# Side-chain swaps in a nanobody against an acyl-CoA dehydrogenase domain protein

The target was an acyl-CoA dehydrogenase/oxidase N-terminal domain-containing protein from Pseudomonadota, and the sequence used may be a single domain of it.

Target sequence: MALATPTATWFNDDHRLYADSVGRFFADHLVPNIERWNEEEIVERNFWHQAGAAGILGATIPQTHGGAGGGIAFDAITAYEQARCGDNGWGFGIQSIVIGYVQAYATEEQKTRWLPQLASGGKRSLH

Starting nanobody (VHH): QVQLVESGGGLVQPGRSLRLSCAASGYSVEFFFMAWYRQAPGKQRELVASINPLGRTNYADSVKGRFTISRDNGKNTVYLQMNSLKPEDTAVYYCNVDYDLYWGQGTQVTVSS

Here is the predicted structure of the unmutated complex.
């Protein structure tokens, strides 16, 4: 009944390269802005678009809805790398939850309308 | 182990077409920023075309309308279709993942009479 360790079972070559890519993205675009954005209590819209273009926002969204089509492990890696670089101000976790909620409960028409915008950074939240 | 292998270069006359291929191994192309760069003798390496994980493309002004980047996720391959080739397109073309993380060894494209 021994299960494979989480690393051996789900962490593959794509996840390893993804962690490097996300880490570099944060070093280039997030870390330099952490203190200013925390003081202003706002993250610039351009950062959301950059994250979308890097595939970070739409990692778990199917390609048919404008995402990259990866599994939930990609979002876990992003959250981990965000914590590692010292940021807790960017709302990735909330965005990931909203995407999960839309994927689980929205109609196909709503998914077709909303998921591409969430993947690209054009729609940050569905409050 | 990440590897990128370019192919499809050659000598062609102006106005003709070539299709370059970049076969990737060690990762899945669909999850990463992929690009074609080129470097002519004595010049800096320049971005030619890119495709992001969402499938959106970008092109250098000098190649817009003539070159098309695409990918085939089933073959784990990225392509550069080069139409209406000009002598100034002569360069070594390089495939790249995630800006400067990994590079192929390049394929020569020569456009001359």
């Amino acid at each position: 009944m021994a299960l494979a360790t989480p690393t051996a079972t789900w962490f593959n070559d794509d996840h390893r390269l993804y962690a490097d890519s996300v880490g570099r993205f944060f070093a280039d675009h997030l870390v330099p802005n952490i203190e200013r954005w925390n003081e202003e209590e706002i993250v610039e819209r351009n950062f959301w678009h950059q994250a979308g273009a890097a595939g970070i926002l739409g990692a778990t969204i199917p390609q048919t809805h404008g995402g990259a089509g990866g599994g939930i492990a990609f979002d876990a890696i992003t959250a981990y790398e965000q914590a590692r670089c010292g940021d807790n101000g960017w709302g990735f976790g909330i965005q990931s939850i909203v995407i999960g909620y839309v994927q689980a409960y929205a109609t196909e028409e709503q998914k077709t309308r909303w998921l591409p915008q969430l993947a690209s950074g054009g729609k940050r939240s569905l409050h | 182990q990440v590897q990128l292998v370019e192919s499809g270069g050659g000598l062609v006359q102006p106005g003709r077409s070539l299709r370059l291929s970049c076969a990737a191994s060690g990762y899945s192309v669909e999850f990463f920023f992929m690009a074609w760069y080129r470097q002519a003798p004595g010049k800096q390496r320049e971005l030619v075309a890119s495709i992001n994980p969402l499938g959106r493309t970008n092109y250098a002004d000098s190649v817009k309308g003539r070159f098309t980047i695409s990918r085939d996720n089933g073959k784990n391959t990225v392509y550069l279709q080069m139409n209406s080739l000009k002598p100034e397109d002569t360069a070594v073309y390089y495939c790249n993942v995630d800006y400067d993380l990994y590079w192929g060894q390049g394929t020569q494209v020569t456009v001359s009479s």

The starting design could not be placed on the target with confidence, so it had no dependable contacts. All structures and changes in binding were computed, and none was checked by measurement. Each trial swapped binder residues in the baseline, the best design so far. Residues are numbered sequentially along each chain rather than by an antibody scheme.

## The three CDR loops

Trial 1 was Phe31→Ser + Asp98→Ser, in CDR1 and CDR3, where neither residue had a known partner. The pair was predicted to disfavor binding and was dropped. The pose stayed uncertain, so no contact explained the cost of trading a ring and a charge for small hydroxyl side chains.

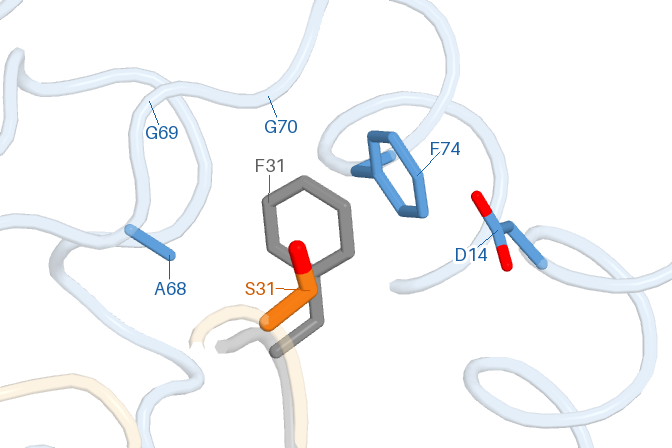
Phe31→Ser is shown near target Asp14, Ala68 and Phe74, with the old side chain gray, the new one orange and target residues blue. Each close-up shows one of several predicted models, with close polar atoms joined by dashes; some don't hold up in repeat predictions, and the text doesn't count them.

Trial 2, Tyr27→Lys + Phe32→Met, replaced two CDR1 aromatics with no established contacts. The binder was predicted to hold the target less firmly, and the baseline stood. It again lacked a reliable placement, and neither swap could be singled out.

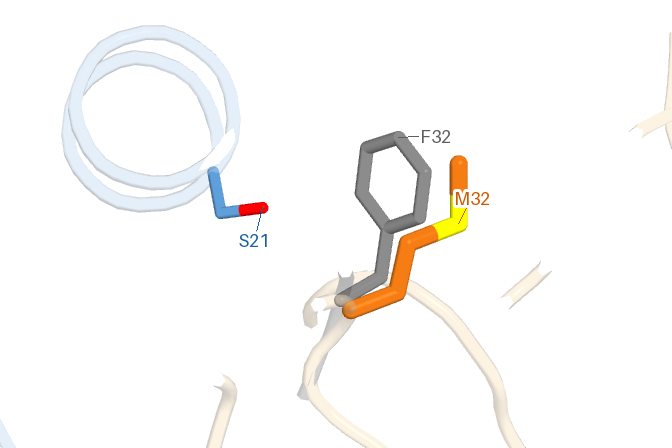
Phe32→Met is shown near target Ser21, with the old binder laid onto the new pose.

Trial 3, Asp100→Gln, removed a CDR3 charge whose surroundings were undefined. Expected binding was weaker than the baseline's, so Asp100 stayed. The acid may have been useful, but the unsettled model could not show how.

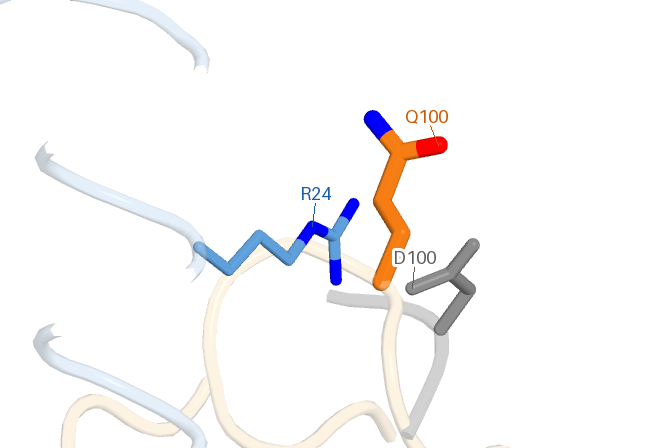
Asp100→Gln is shown near target Arg24.

Trial 4, Gly26→Leu + Ser28→Leu, enlarged two small CDR1 residues, also without known partners. The variant was predicted to underperform the baseline and was set aside. The added hydrophobic surface produced no trustworthy interface.

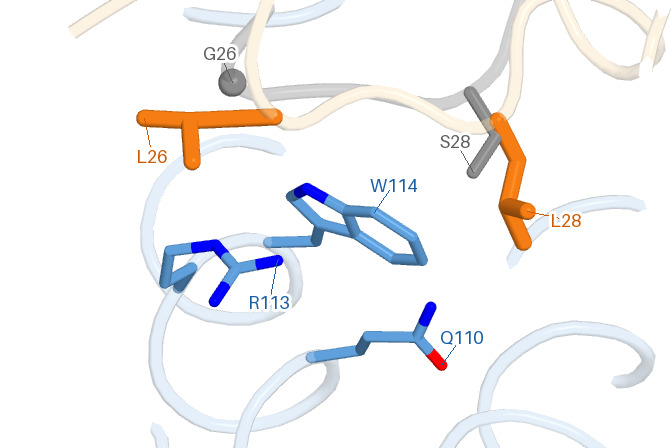
Gly26→Leu + Ser28→Leu is shown near target Gln110, Arg113 and Trp114, with the old binder laid onto the new pose.

Trial 5, Pro53→Asn, replaced a rigid CDR2 residue whose contacts were unresolved. The computed effect on binding was detrimental, and the starting design remained the baseline. Docking was still ambiguous and offered no explanation.

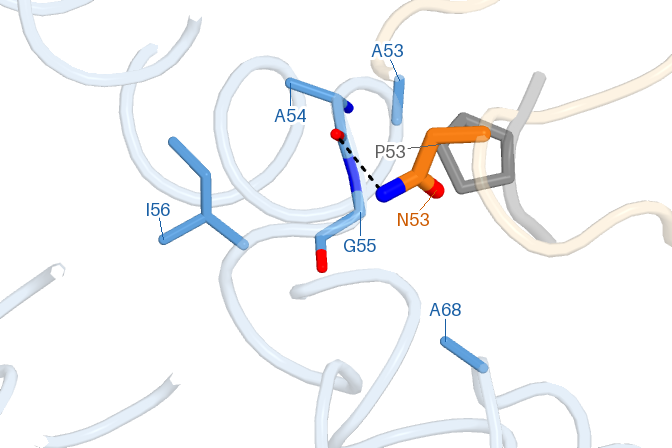
Pro53→Asn is shown near target Ala53, Ala54, Gly55 and Ala68.

Trial 6, Asp98→Gly, removed a CDR3 side chain that had no assignable partner. The swap was predicted to favor binding and became the baseline. The binder now had a defined pose, with Gly98 just grazing Ser21 on a target helix. So slight a contact suggested that the benefit came from making room, or from glycine's backbone freedom.

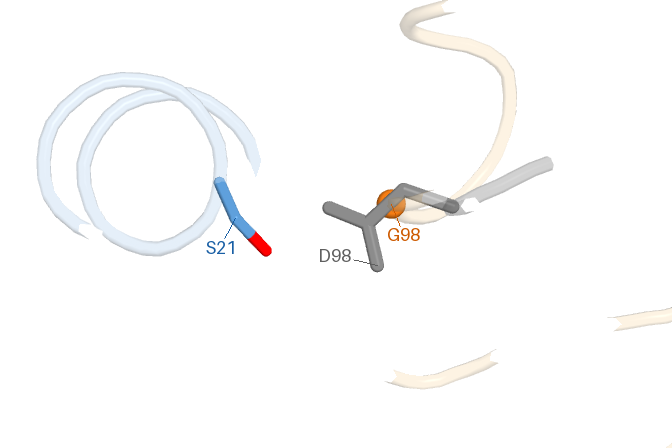
Asp98→Gly is shown near target Ser21.

Trial 7 was Pro53→Ala + Tyr102→Lys. The proline had rested on target Ala54 and Gly55, and the CDR3 tyrosine on target Leu17. With these swaps, the modelled binder held the target far less firmly, and both were discarded. The pose became uncertain again. Losing either nonpolar contact could have been responsible.

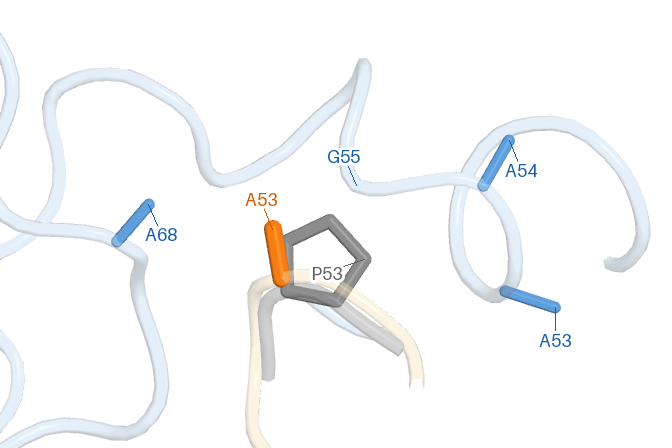
Pro53→Ala is shown near target Ala53, Ala54, Gly55 and Ala68.

## Around the target's glycine-rich loops and Ser21

Trial 8 was Glu30→Arg + Pro53→Asn. Glu30, in CDR1, had only brushed target Gln63 and Ala68, while Pro53 lay on target Ala54 and Gly55. Expected binding was stronger than the baseline's, and both swaps were carried forward.

Arg30 remained a glancing contact. Asn53 hydrogen-bonded to the backbone of target Gly55 and packed against Gly55 and Ala68. Elsewhere, binder Asn52 gained a bond to the backbone of target Gly52, binder Leu54 reached target Gly58, and binder Tyr99 met target Phe25. An amide plausibly suited the accessible backbone of these loops. However, Asn53 alone had been unfavorable in trial 5, so any benefit seemed to depend on Gly98, Arg30 or both.

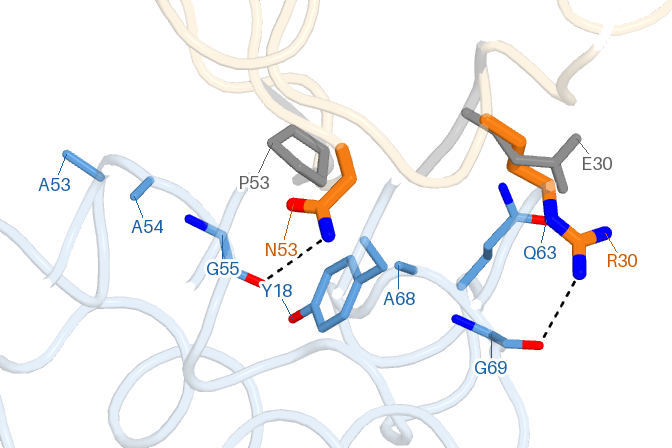
Glu30→Arg + Pro53→Asn is shown near target Gly55, Gln63, Ala68 and Gly69.

Trial 9 was Asn58→Thr + Gly98→Asp. Asn58, in CDR2, had no persistent partner, and Gly98 lightly touched target Ser21 and Arg24. The variant was predicted to underperform the baseline by a wide margin and was dropped.

Thr58 also stayed clear of the target. Asp98 packed on and hydrogen-bonded to target Ser21, and a few contacts formed elsewhere, but binder Tyr99 left target Phe25 and binder Leu101 moved from target Ser21 to Leu17. The aspartate probably displaced CDR3, consistent with trial 6, although a cost from Thr58 could not be excluded.

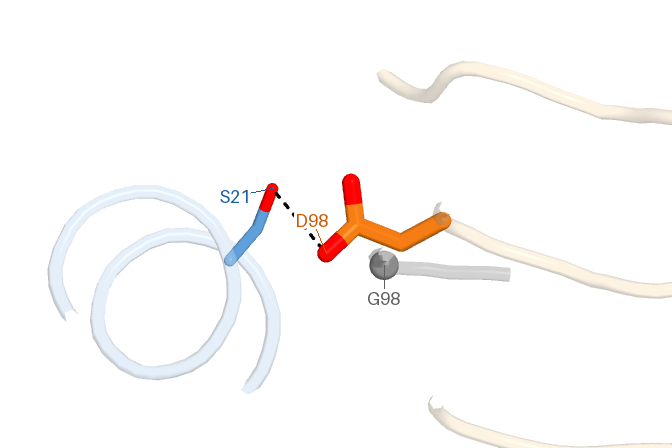
Gly98→Asp is shown near target Ser21.

Trial 10, Phe32→Leu, replaced a CDR1 ring that lay across target Asp14, Leu17 and Tyr18. The computed effect on binding was favorable, and Leu32 joined the baseline.

The leucine packed only on target Leu17. Binder Ser28 lost its hydrogen bonds to target Asp14, but binder Tyr27 reached target Asp13, Arg30 bonded to the backbone of target Ala68, and the Gly98 backbone bonded to target Ser21. The smaller hydrophobe apparently let the neighboring loops settle more closely.

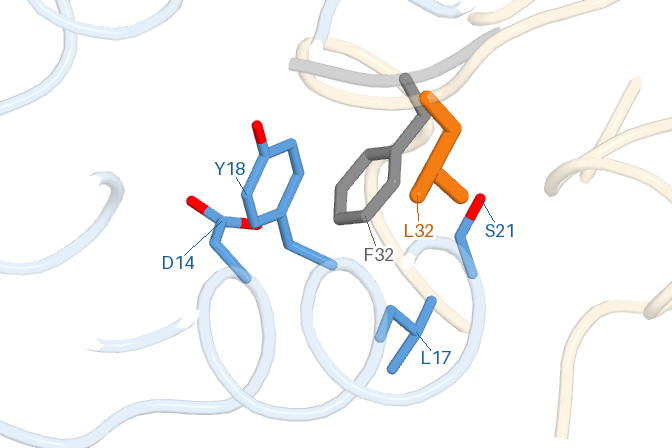
Phe32→Leu is shown near target Asp14, Leu17, Tyr18 and Ser21.

Trial 11 was Leu32→Phe + Asn53→Phe. The leucine had touched target Leu17, while the asparagine bonded to target Gly55 and leaned on Ala68. The pair was predicted to disfavor binding strongly and was not kept. No dependable pose remained. Because the trial 8 design had docked with Phe32 and differed only at position 53, the lost pose pointed to Phe53, whose ring was probably too bulky and could not replace the amide's hydrogen bond.

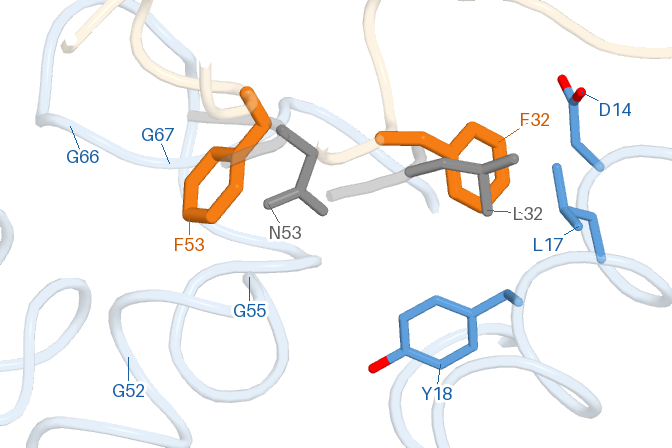
Leu32→Phe + Asn53→Phe is shown near target Leu17, Tyr18, Gly55, Gly66 and Gly67.

## CDR3 and CDR2 against the helices

Trial 12, Leu101→Gln, changed a CDR3 residue that rested on target Asp20. The modelled binder held the target about as firmly as before, and Leu101 was retained. Glutamine packed on target Asp20 and Arg24, suggesting that this charged surface accepted a neutral side chain whether polar or nonpolar.

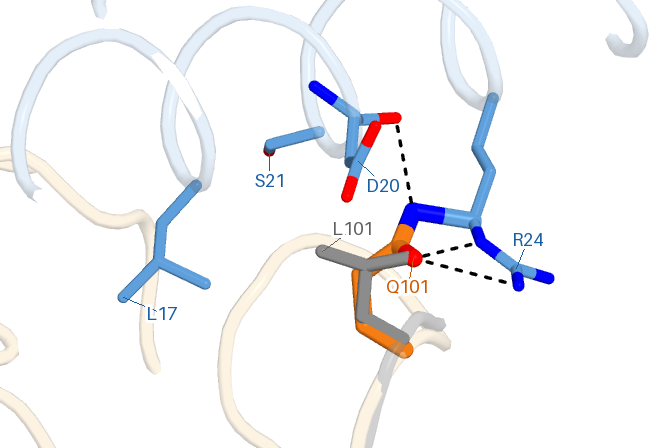
Leu101→Gln is shown near target Leu17, Asp20, Ser21 and Arg24.

Trial 13 was Asn52→Val in CDR2. The asparagine had hydrogen-bonded to the backbones of target Gly52 and Ala53 and packed on Ala53 and Gly55. Expected binding was much weaker than the baseline's, so Asn52 stayed. Valine preserved the packing but not the bonds, and binder Leu54 slipped off target Gly55. Backbone groups at the end of a helix often lack partners within it, which probably made the amide hard to replace with a hydrocarbon.

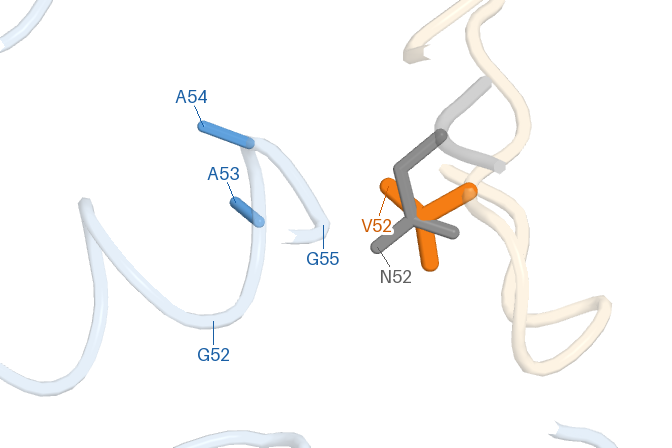
Asn52→Val is shown near target Gly52, Ala53, Ala54 and Gly55.

Trial 14, Gly98→Thr, added a branched side chain where the binder's backbone had bonded to target Ser21. The variant was predicted to fall far short of the baseline and was discarded.

Thr98 packed on target Leu17 and Ser21, but the backbone bond disappeared. Some contacts formed elsewhere, including binder Ser28 with target Asp14, while binder Tyr27, Phe31 and Phe33 lost target Asp13, Asp14 and Ala53, respectively. Like aspartate, threonine seemed to disturb a close approach that glycine allowed.

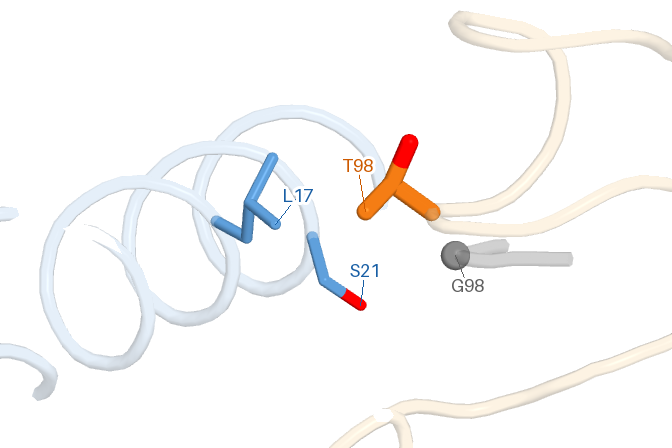
Gly98→Thr is shown near target Leu17 and Ser21.

## Aromatic and aliphatic contacts across the site

Trial 15, Tyr27→Phe, removed the hydroxyl from a CDR1 ring that packed on target Asp13 and Leu17. The computed effect on binding was detrimental, and Tyr27 was kept.

Phe27 touched only target Leu17. Binder Ser28 regained its bonds to target Asp14 and binder Val2 reached Leu17, but Phe31 lost target Ala68, and Phe33 lost target Ala53 and Ala54. The hydroxyl had made no identified hydrogen bond, so it may have helped by positioning CDR1 beside the acidic patch.

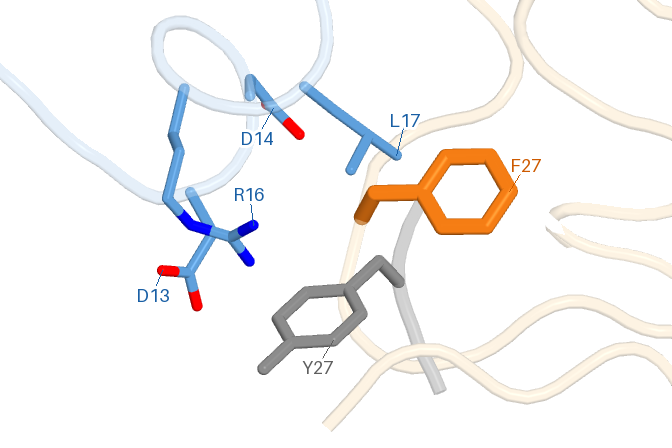
Tyr27→Phe is shown near target Asp13, Asp14, Arg16 and Leu17.

Trial 16, Tyr99→Leu, replaced a CDR3 ring that packed on target Phe25 and His29 and hydrogen-bonded to His29. The swap was predicted to have a roughly neutral influence on binding, so the baseline stood. Leu99 kept target Phe25 and traded His29 for Ala54. Nonpolar cover over Phe25 appeared to matter more than the bond to histidine.

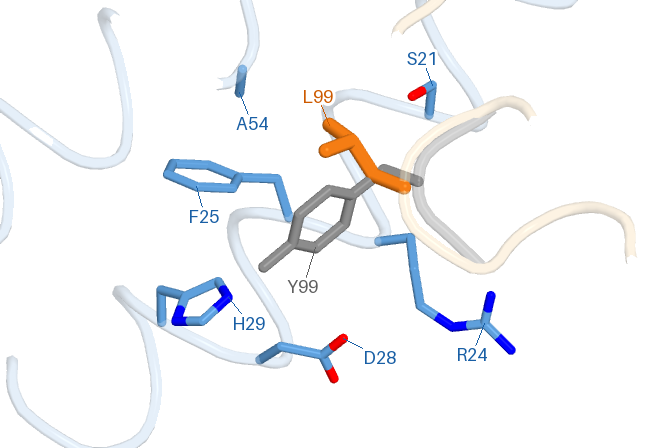
Tyr99→Leu is shown near target Phe25, His29 and Ala54.

Trial 17, Leu101→Asp, placed an acid where leucine had lain against target Asp20. The modelled binder held the target far less firmly, and the swap was dropped. Asp101 found no lasting partner, and binder Tyr99 lost target His29. Binder Arg56 shifted from target Ser120 to Ala53, and Arg30 gained a bond to the backbone of target Gly69. Since neutral glutamine had been tolerated, repulsion from Asp20 was the likely cause, perhaps compounded by the shorter side chain.

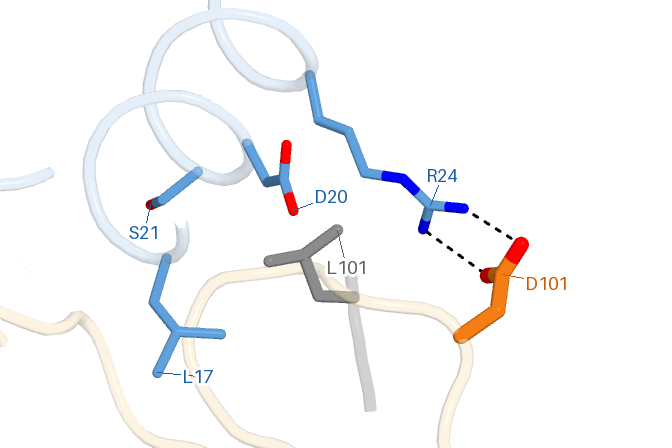
Leu101→Asp is shown near target Leu17, Asp20, Ser21 and Arg24.

Trial 18 was Phe31→Met + Leu54→Gly. In CDR1, Phe31 had packed on target Asp14, Ala68, Gly70 and Phe74, and in CDR2, Leu54 had covered target Gly55, Gly58, Gly66 and Gly67. Expected binding was stronger than the baseline's, and both swaps were kept.

Met31 retained target Ala68, Gly70 and Phe74 and exchanged Asp14 for Ala59. Gly54 only skimmed target Gly66, Gly67 and Ala68. Flexible methionine may have fitted the nonpolar patch better, and glycine may have eased crowding against the loop, but neither swap was tested alone.

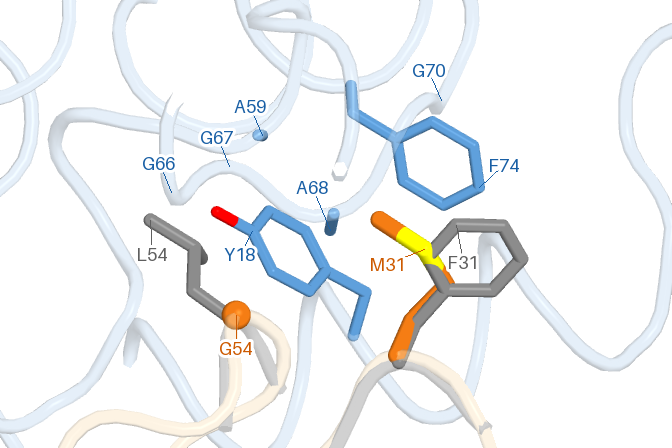
Phe31→Met + Leu54→Gly is shown near target Ala59, Gly66, Gly67, Ala68, Gly70 and Phe74.

## The whole interface

The trial 18 design was the best overall, with a confident modelled interface and far better predicted binding than the start. It carried Glu30→Arg + Phe31→Met + Phe32→Leu + Pro53→Asn + Leu54→Gly + Asp98→Gly.

Final sequence: QVQLVESGGGLVQPGRSLRLSCAASGYSVRMLFMAWYRQAPGKQRELVASINNGGRTNYADSVKGRFTISRDNGKNTVYLQMNSLKPEDTAVYYCNVGYDLYWGQGTQVTVSS

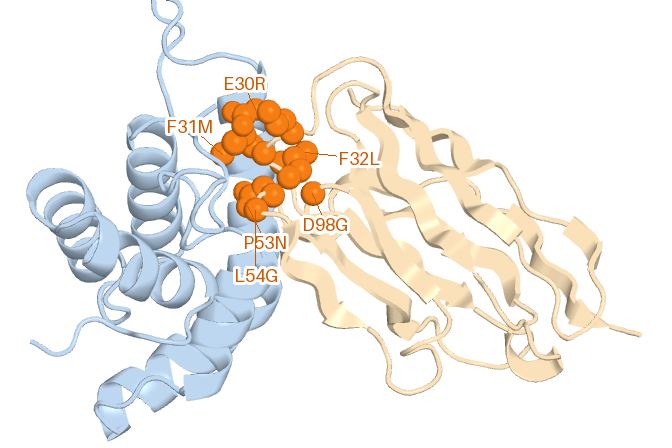
The final complex is shown with the target pale blue, the binder pale orange and the side chains that differ from the start as orange spheres.

## What the predictions favored for this target

Along the target helix running through Asp13 to His29, the predictions favored glycine at binder position 98, with its backbone bonded to target Ser21. Target Leu17 was best served by binder Leu32 and Tyr27, while target Phe25 accepted either tyrosine or leucine at binder position 99. Position 101 suited a neutral side chain beside target Asp20. Binder Asp100 formed a salt bridge and a backbone hydrogen bond with target Arg24, although it also lay close to the like charge of target Asp28.

Around the target's glycine-rich stretches, the predictions favored hydrogen bonds to backbone: from binder Asn52 to target Gly52 and Ala53, from Asn53 to target Gly55, and from Arg30 to target Ala68. Binder Met31 covered the patch of target Ala59, Ala68 and Phe74, with a small Gly54 beside the loop. Arg30 with Asn53, and Met31 with Gly54, were supported only as pairs. Binder Phe33 on target Ala53 and Ala54, and Arg56 on target Ser120, completed the interface but were never varied.

The predictions argued against a side chain at binder position 98, an acid at 101, a hydrocarbon in place of the amide at 52, a bulky ring at 53, and phenylalanine at 27 or 32. Overall, they favored compact residues that let the loops lie close to the target's backbone, even at the cost of individual side-chain contacts.